Successive edits to a minibinder against a stress-response A/B barrel protein

The target was the stress-response A/B barrel domain-containing protein from Streptosporangiales.

Target sequence: MIYHQVRLAMKPDAPEDQVQHALDLMRTLGEKLDVVEFFMVGRDFGGEFHYGAMYALKDIDAFRTYMYDPLHRQIDAIGLPLTANMISQDLTDDPDPEIGAKIAQVHTDRFSDHPELLGLVESLDAYEGSGVPTDDSKPQS

Starting binder sequence: DFLDEVEEELEEFFEEFPEPLYWDIDDGFFVAVLKLPDGRYQGVDAEFEDPDDEEEVEEAEEEFEELVREAAEEARQ

Folding the sequences together gives this model.
């Protein structure tokens, strides 16, 4: 099982109706996809974050299907401009010793296939976790 | 096909408005991310259920274009 988890702190000036629209799209994604075993979208308490979501996926193939669904790109388009800080993490009880590298490859492939996502990530004040783009081959200047 | 015609109309529409980071027509929706003149990023979308229902798709396109115009107008104020 792979659990894709996100935690979101919204920008102070994010319109409430747009925040709720983004959360509703996240709920629709979990309801639409047969590969999602269960999910939650809700409020986050005890720290700097306001909202969170978790999607439970049976295996790496289900995880790739979830990550590549067009609705996920719609969520990124609506939600990331509203977000100040984001943590994206993938938790797993899968015993495959290569599972971490496989998860990282899905994230890398998604950014490679949809390079506009790099621009969206730049709209965030902070972005941490397994979903953070990495490219050691690119120059830093 | 009708979505190809809608795509050509949107290409022309976006020539007059803030440069989008991107826009697309996909599985039941229109979507764009705008880099606005005031430096903000803003996402806009509009949904349709049946891509073969030309009236529904056209209504969603009109709603989408209006949302883009509203975002651009607000950023100029």
């Amino acid at each position: 099982m792979i659990y894709h988890q996100v935690r979101l702190a919204m920008k102070p000036d994010a319109p409430e109706d747009q925040v709720q629209h983004a959360l509703d799209l996240m709920r629709t994604l979990g309801e639409k996809l047969d590969v999602v075993e269960f999910f939650m979208v809700g409020r986050d308490f005890g720290g700097e974050f306001h909202y969170g979501a978790m999607y439970a996926l049976k295996d790496i193939d289900a995880f790739r299907t979830y990550m590549y669904d067009p609705l996920h790109r719609q969520i990124d388009a609506i939600g990331l401009p509203l977000t100040a800080n984001m943590i994206s993490q993938d938790l797993t009880d899968d015993p495959d010793p290569e599972i971490g590298a496989k998860i990282a490859q899905v994230h890398t492939d998604r950014f490679s296939d949809h390079p506009e996502l790099l621009g969206l990530v730049e709209s965030l004040d902070a972005y941490e976790g397994s979903g953070v783009p990495t490219d050691d081959s690119k120059p830093q200047s | 096909d009708f979505l190809d015609e809608v795509e050509e109309e949107l290409e022309e529409f976006f020539e007059e408005f803030p440069e989008p980071l991107y826009w697309d027509i996909d599985d039941g929706f229109f979507v764009a991310v705008l880099k606005l003149p005031d430096g903000r990023y803003q996402g806009v979308d509009a949904e349709f259920e049946d891509p073969d229902d030309e009236e529904e798709v056209e209504e969603a396109e009109e709603e989408f274009e209006e949302l883009v115009r509203e975002a651009a107008e607000e950023a100029r104020q």

All structures, and all judgements of how an edit affected binding, were computed rather than measured.

The first step applied Y22E, V33L and G43F to the starting binder, the initial template. Y22, on strand 1, rested against target E116; V33, on strand 2, met target A77 and L120; and G43, on strand 3, grazed target Q18, A77, I78 and P81. The variant's predicted engagement with the target faded sharply, and it was discarded. It could not be placed reliably, possibly because a phenyl ring found no room where glycine had been.

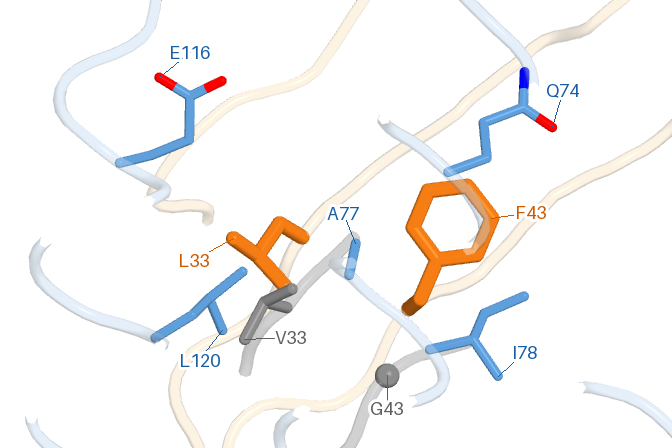
G43F and V33L beside target A77, I78 and L120, with old side chains in gray, new ones in orange and target residues in blue. Throughout, dashed lines are the polar contacts of just the one model drawn; the description keeps to bonds found in a majority of the models.

The second step combined L21K on strand 1 with F29N on strand 2. L21 had lain against target G119 and L120, and F29 against target P70 and Q74. For this pair, predicted binding got much worse, and the template stood. K21 found no lasting partner, while N29 hydrogen-bonded to target Q74 but lost P70. The new bond probably could not repay the lost hydrophobic contact.

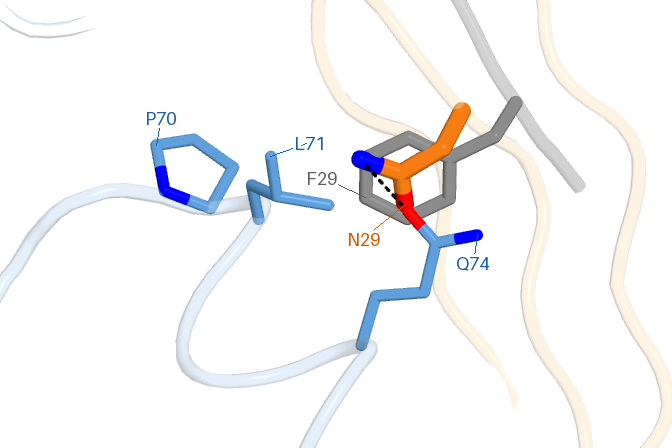
F29N with target P70, L71 and Q74.

Next came Y22M and D24E on strand 1, where Y22 touched target E116 and D24 formed a salt bridge with target R73. In terms of predicted binding, the variant was superior, and it became the template. M22 reached target A77 as well as E116, and E24 kept the salt bridge. The flexible methionine may have fitted the surface better, although the glutamate's longer reach could also have helped.

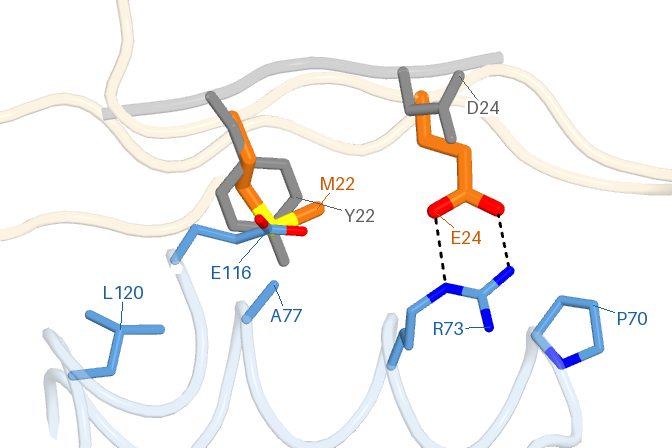
Y22M and D24E with target R73, A77 and E116.

The fourth step made W23S and D26E, also on strand 1. W23 had no persistent contact, and D26 leaned on target P70. The computed verdict was roughly neutral for binding, and neither edit was kept. S23 stayed out of the interface, while E26 added a salt bridge to target R73. Binder E24 now lay near target E116, and repulsion between these acids may have offset any gain.

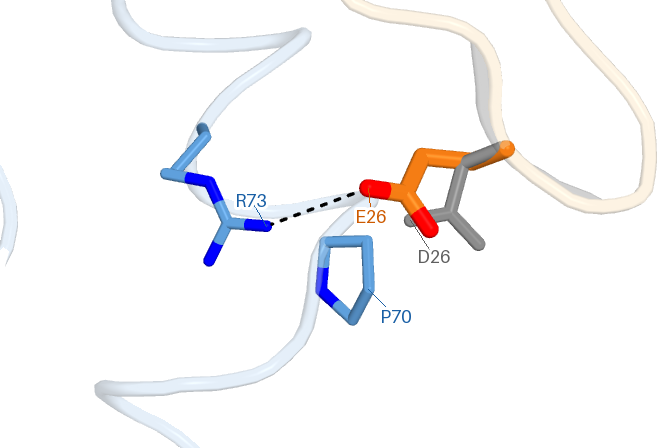
D26E with target P70 and R73.

The fifth step introduced M22Y and E24W, replacing the methionine against target A77 and E116 and the glutamate paired with target R73. Under these edits, the interface was predicted to become much weaker, and both were dropped. Y22 met target E116 and L120, W24 lay against R73 without a salt bridge, and binder L21 and V31 lost contacts. Lost charge pairing and added bulk were both plausible causes.

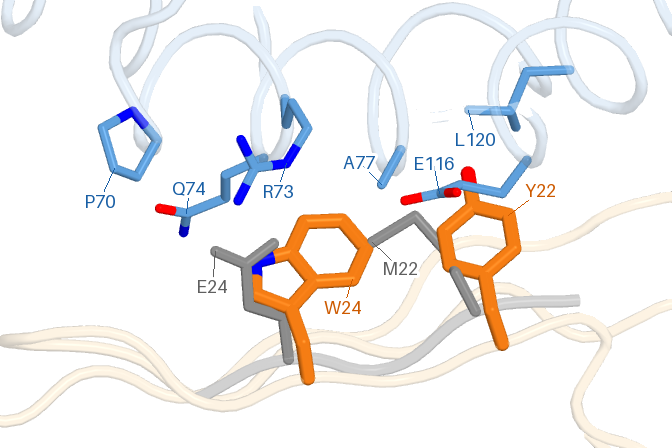
M22Y and E24W with target R73, A77, E116 and L120.

In the sixth step, L21E, D26E and F29D were combined. In the template, L21 touched target E116 and L120, D26 target P70, and F29 target P70 and Q74. Modelled engagement fell steeply, leaving the template unchanged. No dependable binding arrangement emerged. Since D26E had been tolerated earlier, suspicion fell on the charges replacing hydrophobic side chains, as carboxylates are costly to withdraw from water.

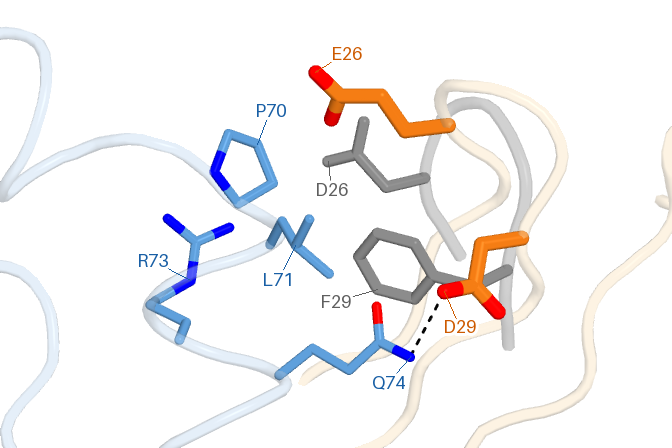
F29D and D26E with target P70, R73 and Q74.

The seventh step joined E24D to Q42Y and G43T on strand 3. E24 had paired with target R73, Q42 had brushed target P81, and G43 had skimmed the surface around target I78. Here, predicted binding got far worse, and the variant was set aside. Its position on the target was uncertain. Aspartate had served at position 24 initially, so the larger strand 3 residues seemed likelier causes, particularly a branched threonine replacing glycine.

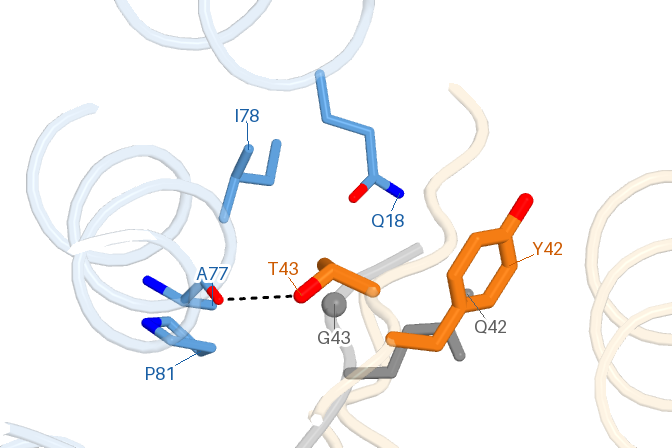
G43T and Q42Y with target Q18, A77, I78 and P81.

The eighth step made R40S and Q42V on strand 3, where R40 had no stable partner and Q42 only brushed target P81. In terms of expected binding, the variant was about on par with the template, which was retained. S40 remained uninvolved and V42 marginal, suggesting that neither position contributed much to the interface.

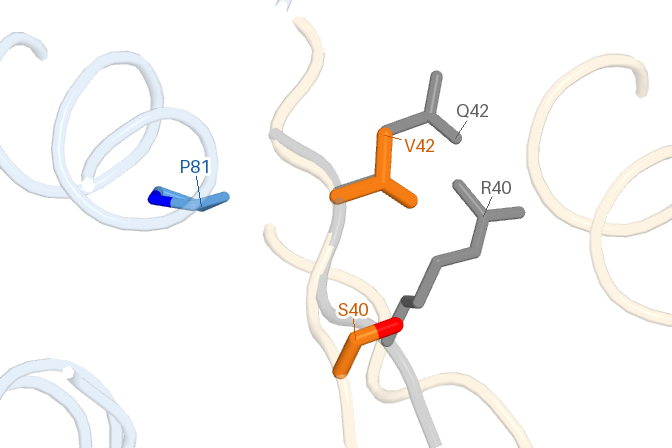
Q42V and R40S with target P81.

The ninth step paired F29Y with Y41E. F29 had covered target P70 and Q74, and Y41, on strand 3, target P81, L120 and S123. The pair was computed to be strongly destabilizing for binding and was rejected. Y29 added a hydrogen bond to the backbone of target P70, and E41 made one to target S123, but both E41 and binder L21 lost target L120. The polar bonds apparently did not compensate for burying a hydroxyl or surrendering nonpolar contact.

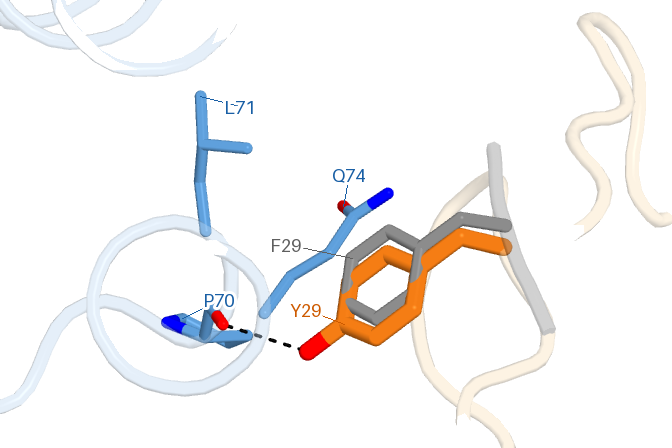
F29Y with target P70, L71 and Q74.

The tenth step brought F30I and Y41L. F30, on strand 2, made no sustained contact, whereas Y41 lay across target P81, L120 and S123. Under these edits, the modelled interface became stronger, and both entered the template. L41 retained target P81 and S123, while binder L21 exchanged target E116 for G119 and binder V31 reached target I78. The smaller leucine may have let the sheet settle more favorably, though I30 could have acted through the binder's fold.

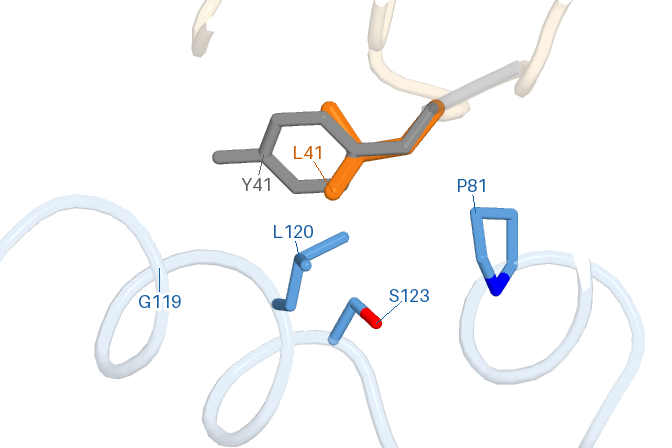
Y41L with target P81, L120 and S123.

The eleventh step comprised E24N, L41A and D45M. E24 had bridged to target R73, and L41 had met target P81 and S123. D45, on strand 3, had hydrogen-bonded to target H21 and Q74 while lying against H21 and I78. Predicted engagement faded greatly, and the edits were abandoned. No credible complex was obtained. Removing a charge pair, a hydrophobic contact and hydrogen bonds together probably cost too much, but their shares could not be separated.

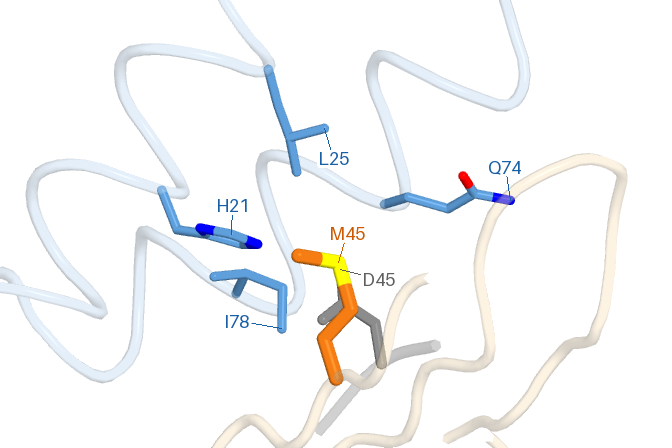
D45M with target H21, L25, Q74 and I78.

V31L and L41W followed. V31, on strand 2, had touched target Q74 and I78, and L41 target P81 and S123. With these edits, computed binding got worse, so the template stayed. L31 added target A77, whereas W41 kept P81 but lost S123. Either enlargement might have shifted the sheet, consistent with binder L21 moving from target G119 to E116.

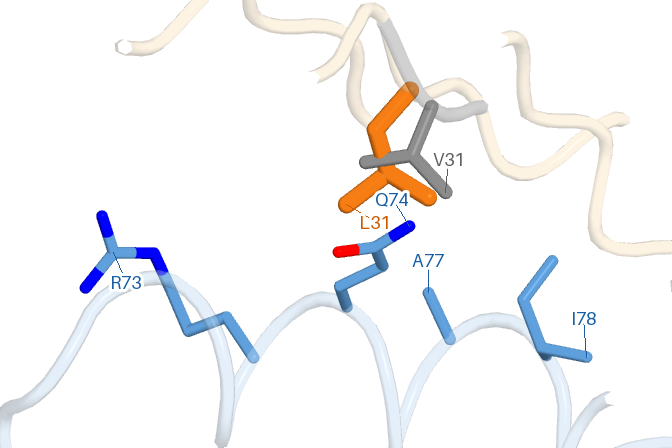
V31L with target Q74, A77 and I78.

The thirteenth step tested V33A and L41K, where V33 sat against target A77 and L120, and L41 against target P81 and S123. For predicted binding, the variant was roughly level with the template and was not adopted. A33 kept the valine's partners, and K41 lay along target P81 while hydrogen-bonding to the backbone of target G119. Lysine's long hydrocarbon stem presumably stood in for leucine.

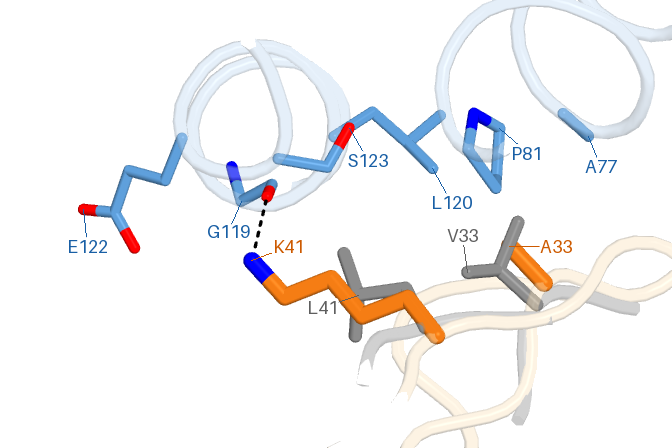
L41K and V33A with target A77, P81, G119 and L120.

The fourteenth step made L21V, F29A and V44R. L21 had contacted target G119 and L120, F29 target P70 and Q74, and V44, on strand 3, only the edge of target I78. The computed verdict was severely destabilizing for binding, and nothing was carried forward. The binder had no well-defined placement. Shortening the hydrophobic side chains likely removed useful surface, although the arginine could also have interfered.

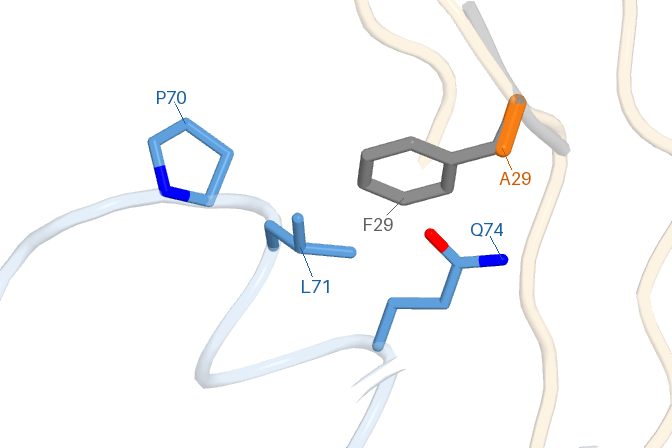
F29A, laid onto the earlier design's pose, with target P70, L71 and Q74.

The fifteenth step combined D26E, V44I and E65K. In this template D26 touched target P70 and paired with R73, V44 grazed target I78, and E65, on helix 2, had no regular target contact. Under these edits, the interface was predicted to become stronger, and the variant became the template. Each new residue behaved like its predecessor, and binder E24 again approached the like-charged target E116. The contacts did not explain the gain, and D26E had brought none when paired with W23S.

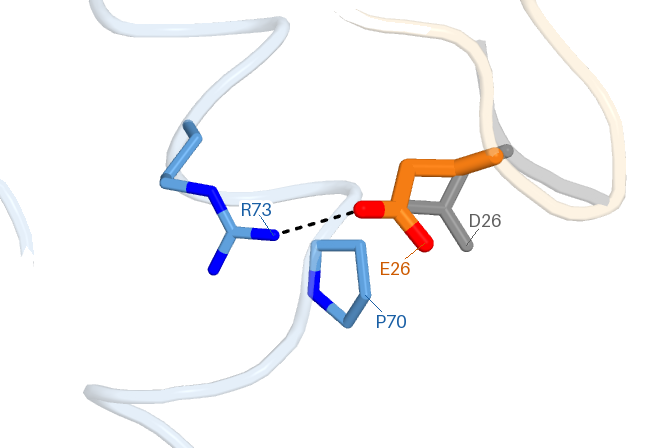
D26E beside target P70 and R73.

In the sixteenth step, E26S and F29L replaced the glutamate engaging target P70 and R73 and the ring covering target P70 and Q74. Expected engagement dropped markedly, and the template was kept. S26 still touched target P70 but formed no salt bridge, while L29 retained the ring's partners. The missing charge, the loss of a flat aromatic face, or both may have been responsible.

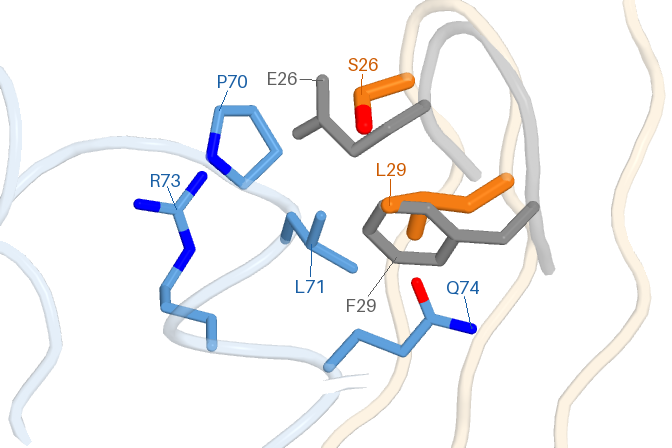
F29L and E26S with target P70, R73 and Q74.

The seventeenth step made E26D and F29Y at the same positions, facing target P70, R73 and Q74. When it came to this pair, modelled binding got far worse, and both were discarded. D26 preserved the salt bridge, and Y29 again hydrogen-bonded to the backbone of target P70. Because earlier templates had carried D26, tyrosine was the likelier cause, perhaps because its hydroxyl gave up more in leaving water than the bond returned.

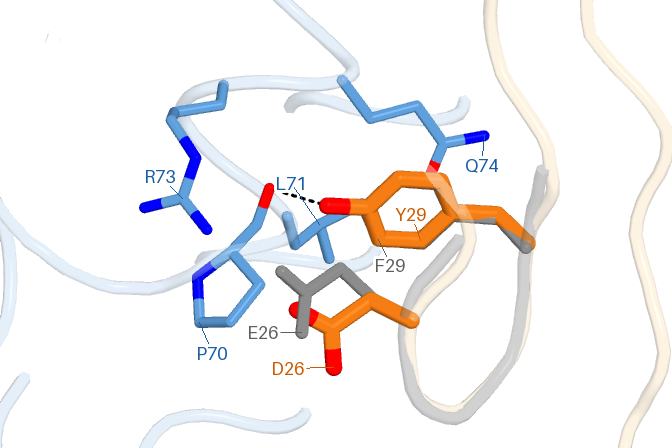
F29Y and E26D with target P70, R73 and Q74.

The eighteenth step introduced V33L, L41N and G43L. V33 had met target A77 and L120, L41 target P81, L120 and S123, and G43 had lightly contacted the surface around target I78. In terms of predicted binding, the variant was far inferior to the template and was dropped. As with every replacement of G43, no reliable complex emerged, suggesting crowding there, although the accompanying edits may have contributed.

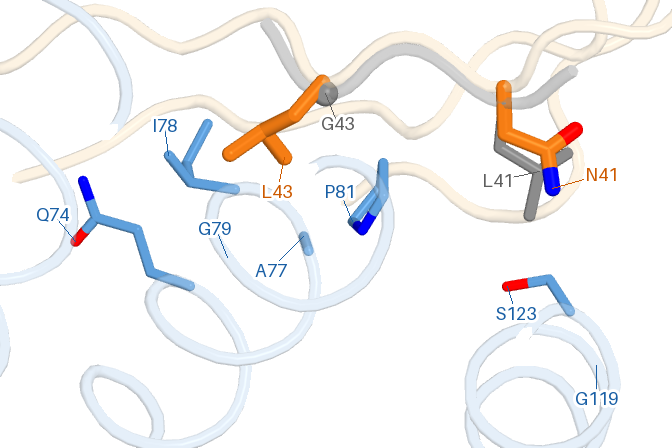
G43L and L41N, laid onto the earlier design's pose, with target A77, I78, P81 and S123.

The nineteenth step paired V33L with E47Q. V33 had rested on target A77 and L120, while E47, on strand 3, scarcely reached target H21, L25 and Q74. The pair was computed to be destabilizing for binding, and the template stood. Q47 hydrogen-bonded to target Q74, but binder L33 and M22 both lost target A77, and binder L21 lost target G119 and L120. The longer leucine may have pushed its neighbors off the target.

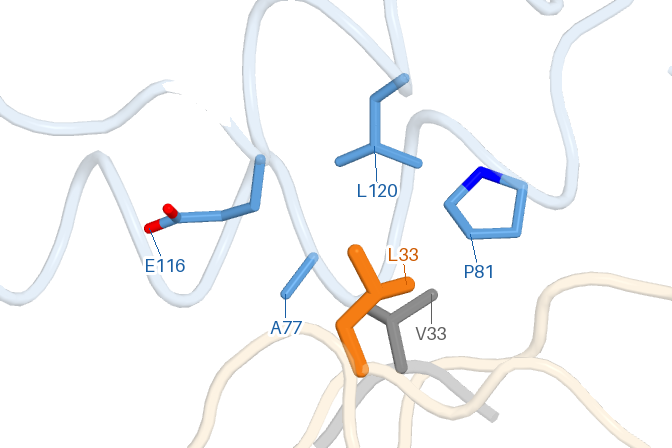
V33L with target A77, P81, E116 and L120.

The best design was therefore that of the fifteenth step, carrying Y22M, D24E, D26E, F30I, Y41L, V44I and E65K. It was predicted to bind far better than the starting binder, with a confidently modelled interface.

Final binder sequence: DFLDEVEEELEEFFEEFPEPLMWEIEDGFIVAVLKLPDGRLQGIDAEFEDPDDEEEVEEAEEEFKELVREAAEEARQ

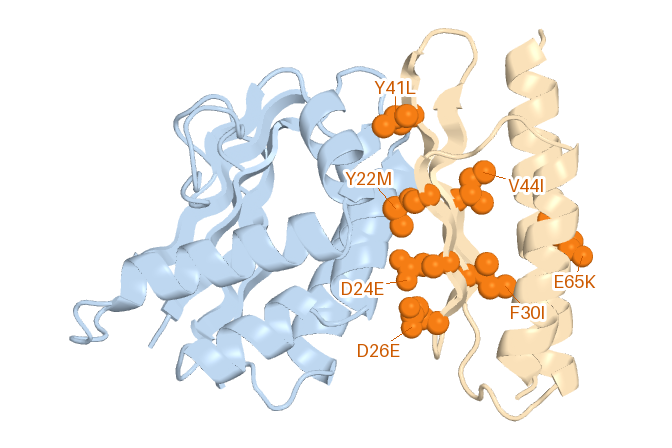
The whole final complex, with the target in pale blue, the binder in pale orange and side chains differing from the start as orange spheres.

Overall, the predictions favored a sheet that laid mostly medium-sized hydrophobic side chains against the target's helices. Binder L21 met target G119 and L120, M22 met A77 and E116, V33 met A77 and L120, and L41 met P81, L120 and S123. Alanine at position 33 and lysine at 41 were tolerated together. Over target P70 and Q74, the preference was for phenylalanine at binder position 29, since every variant replacing it fared far worse, even with tyrosine or leucine. Acidic residues completed the interface, with binder E24 and E26 pairing with target R73, and binder D45 hydrogen-bonding to target H21 and Q74.

The predictions argued against adding a side chain at binder G43, enlarging V31 or V33, charging or shortening L21, and removing the acids at positions 24, 26 and 45. Because edits always came in groups, these preferences remained inferences, best supported for F29 and G43. Across the series, an added hydrogen bond was no assurance of better predicted binding, particularly when hydrophobic contact was lost alongside it.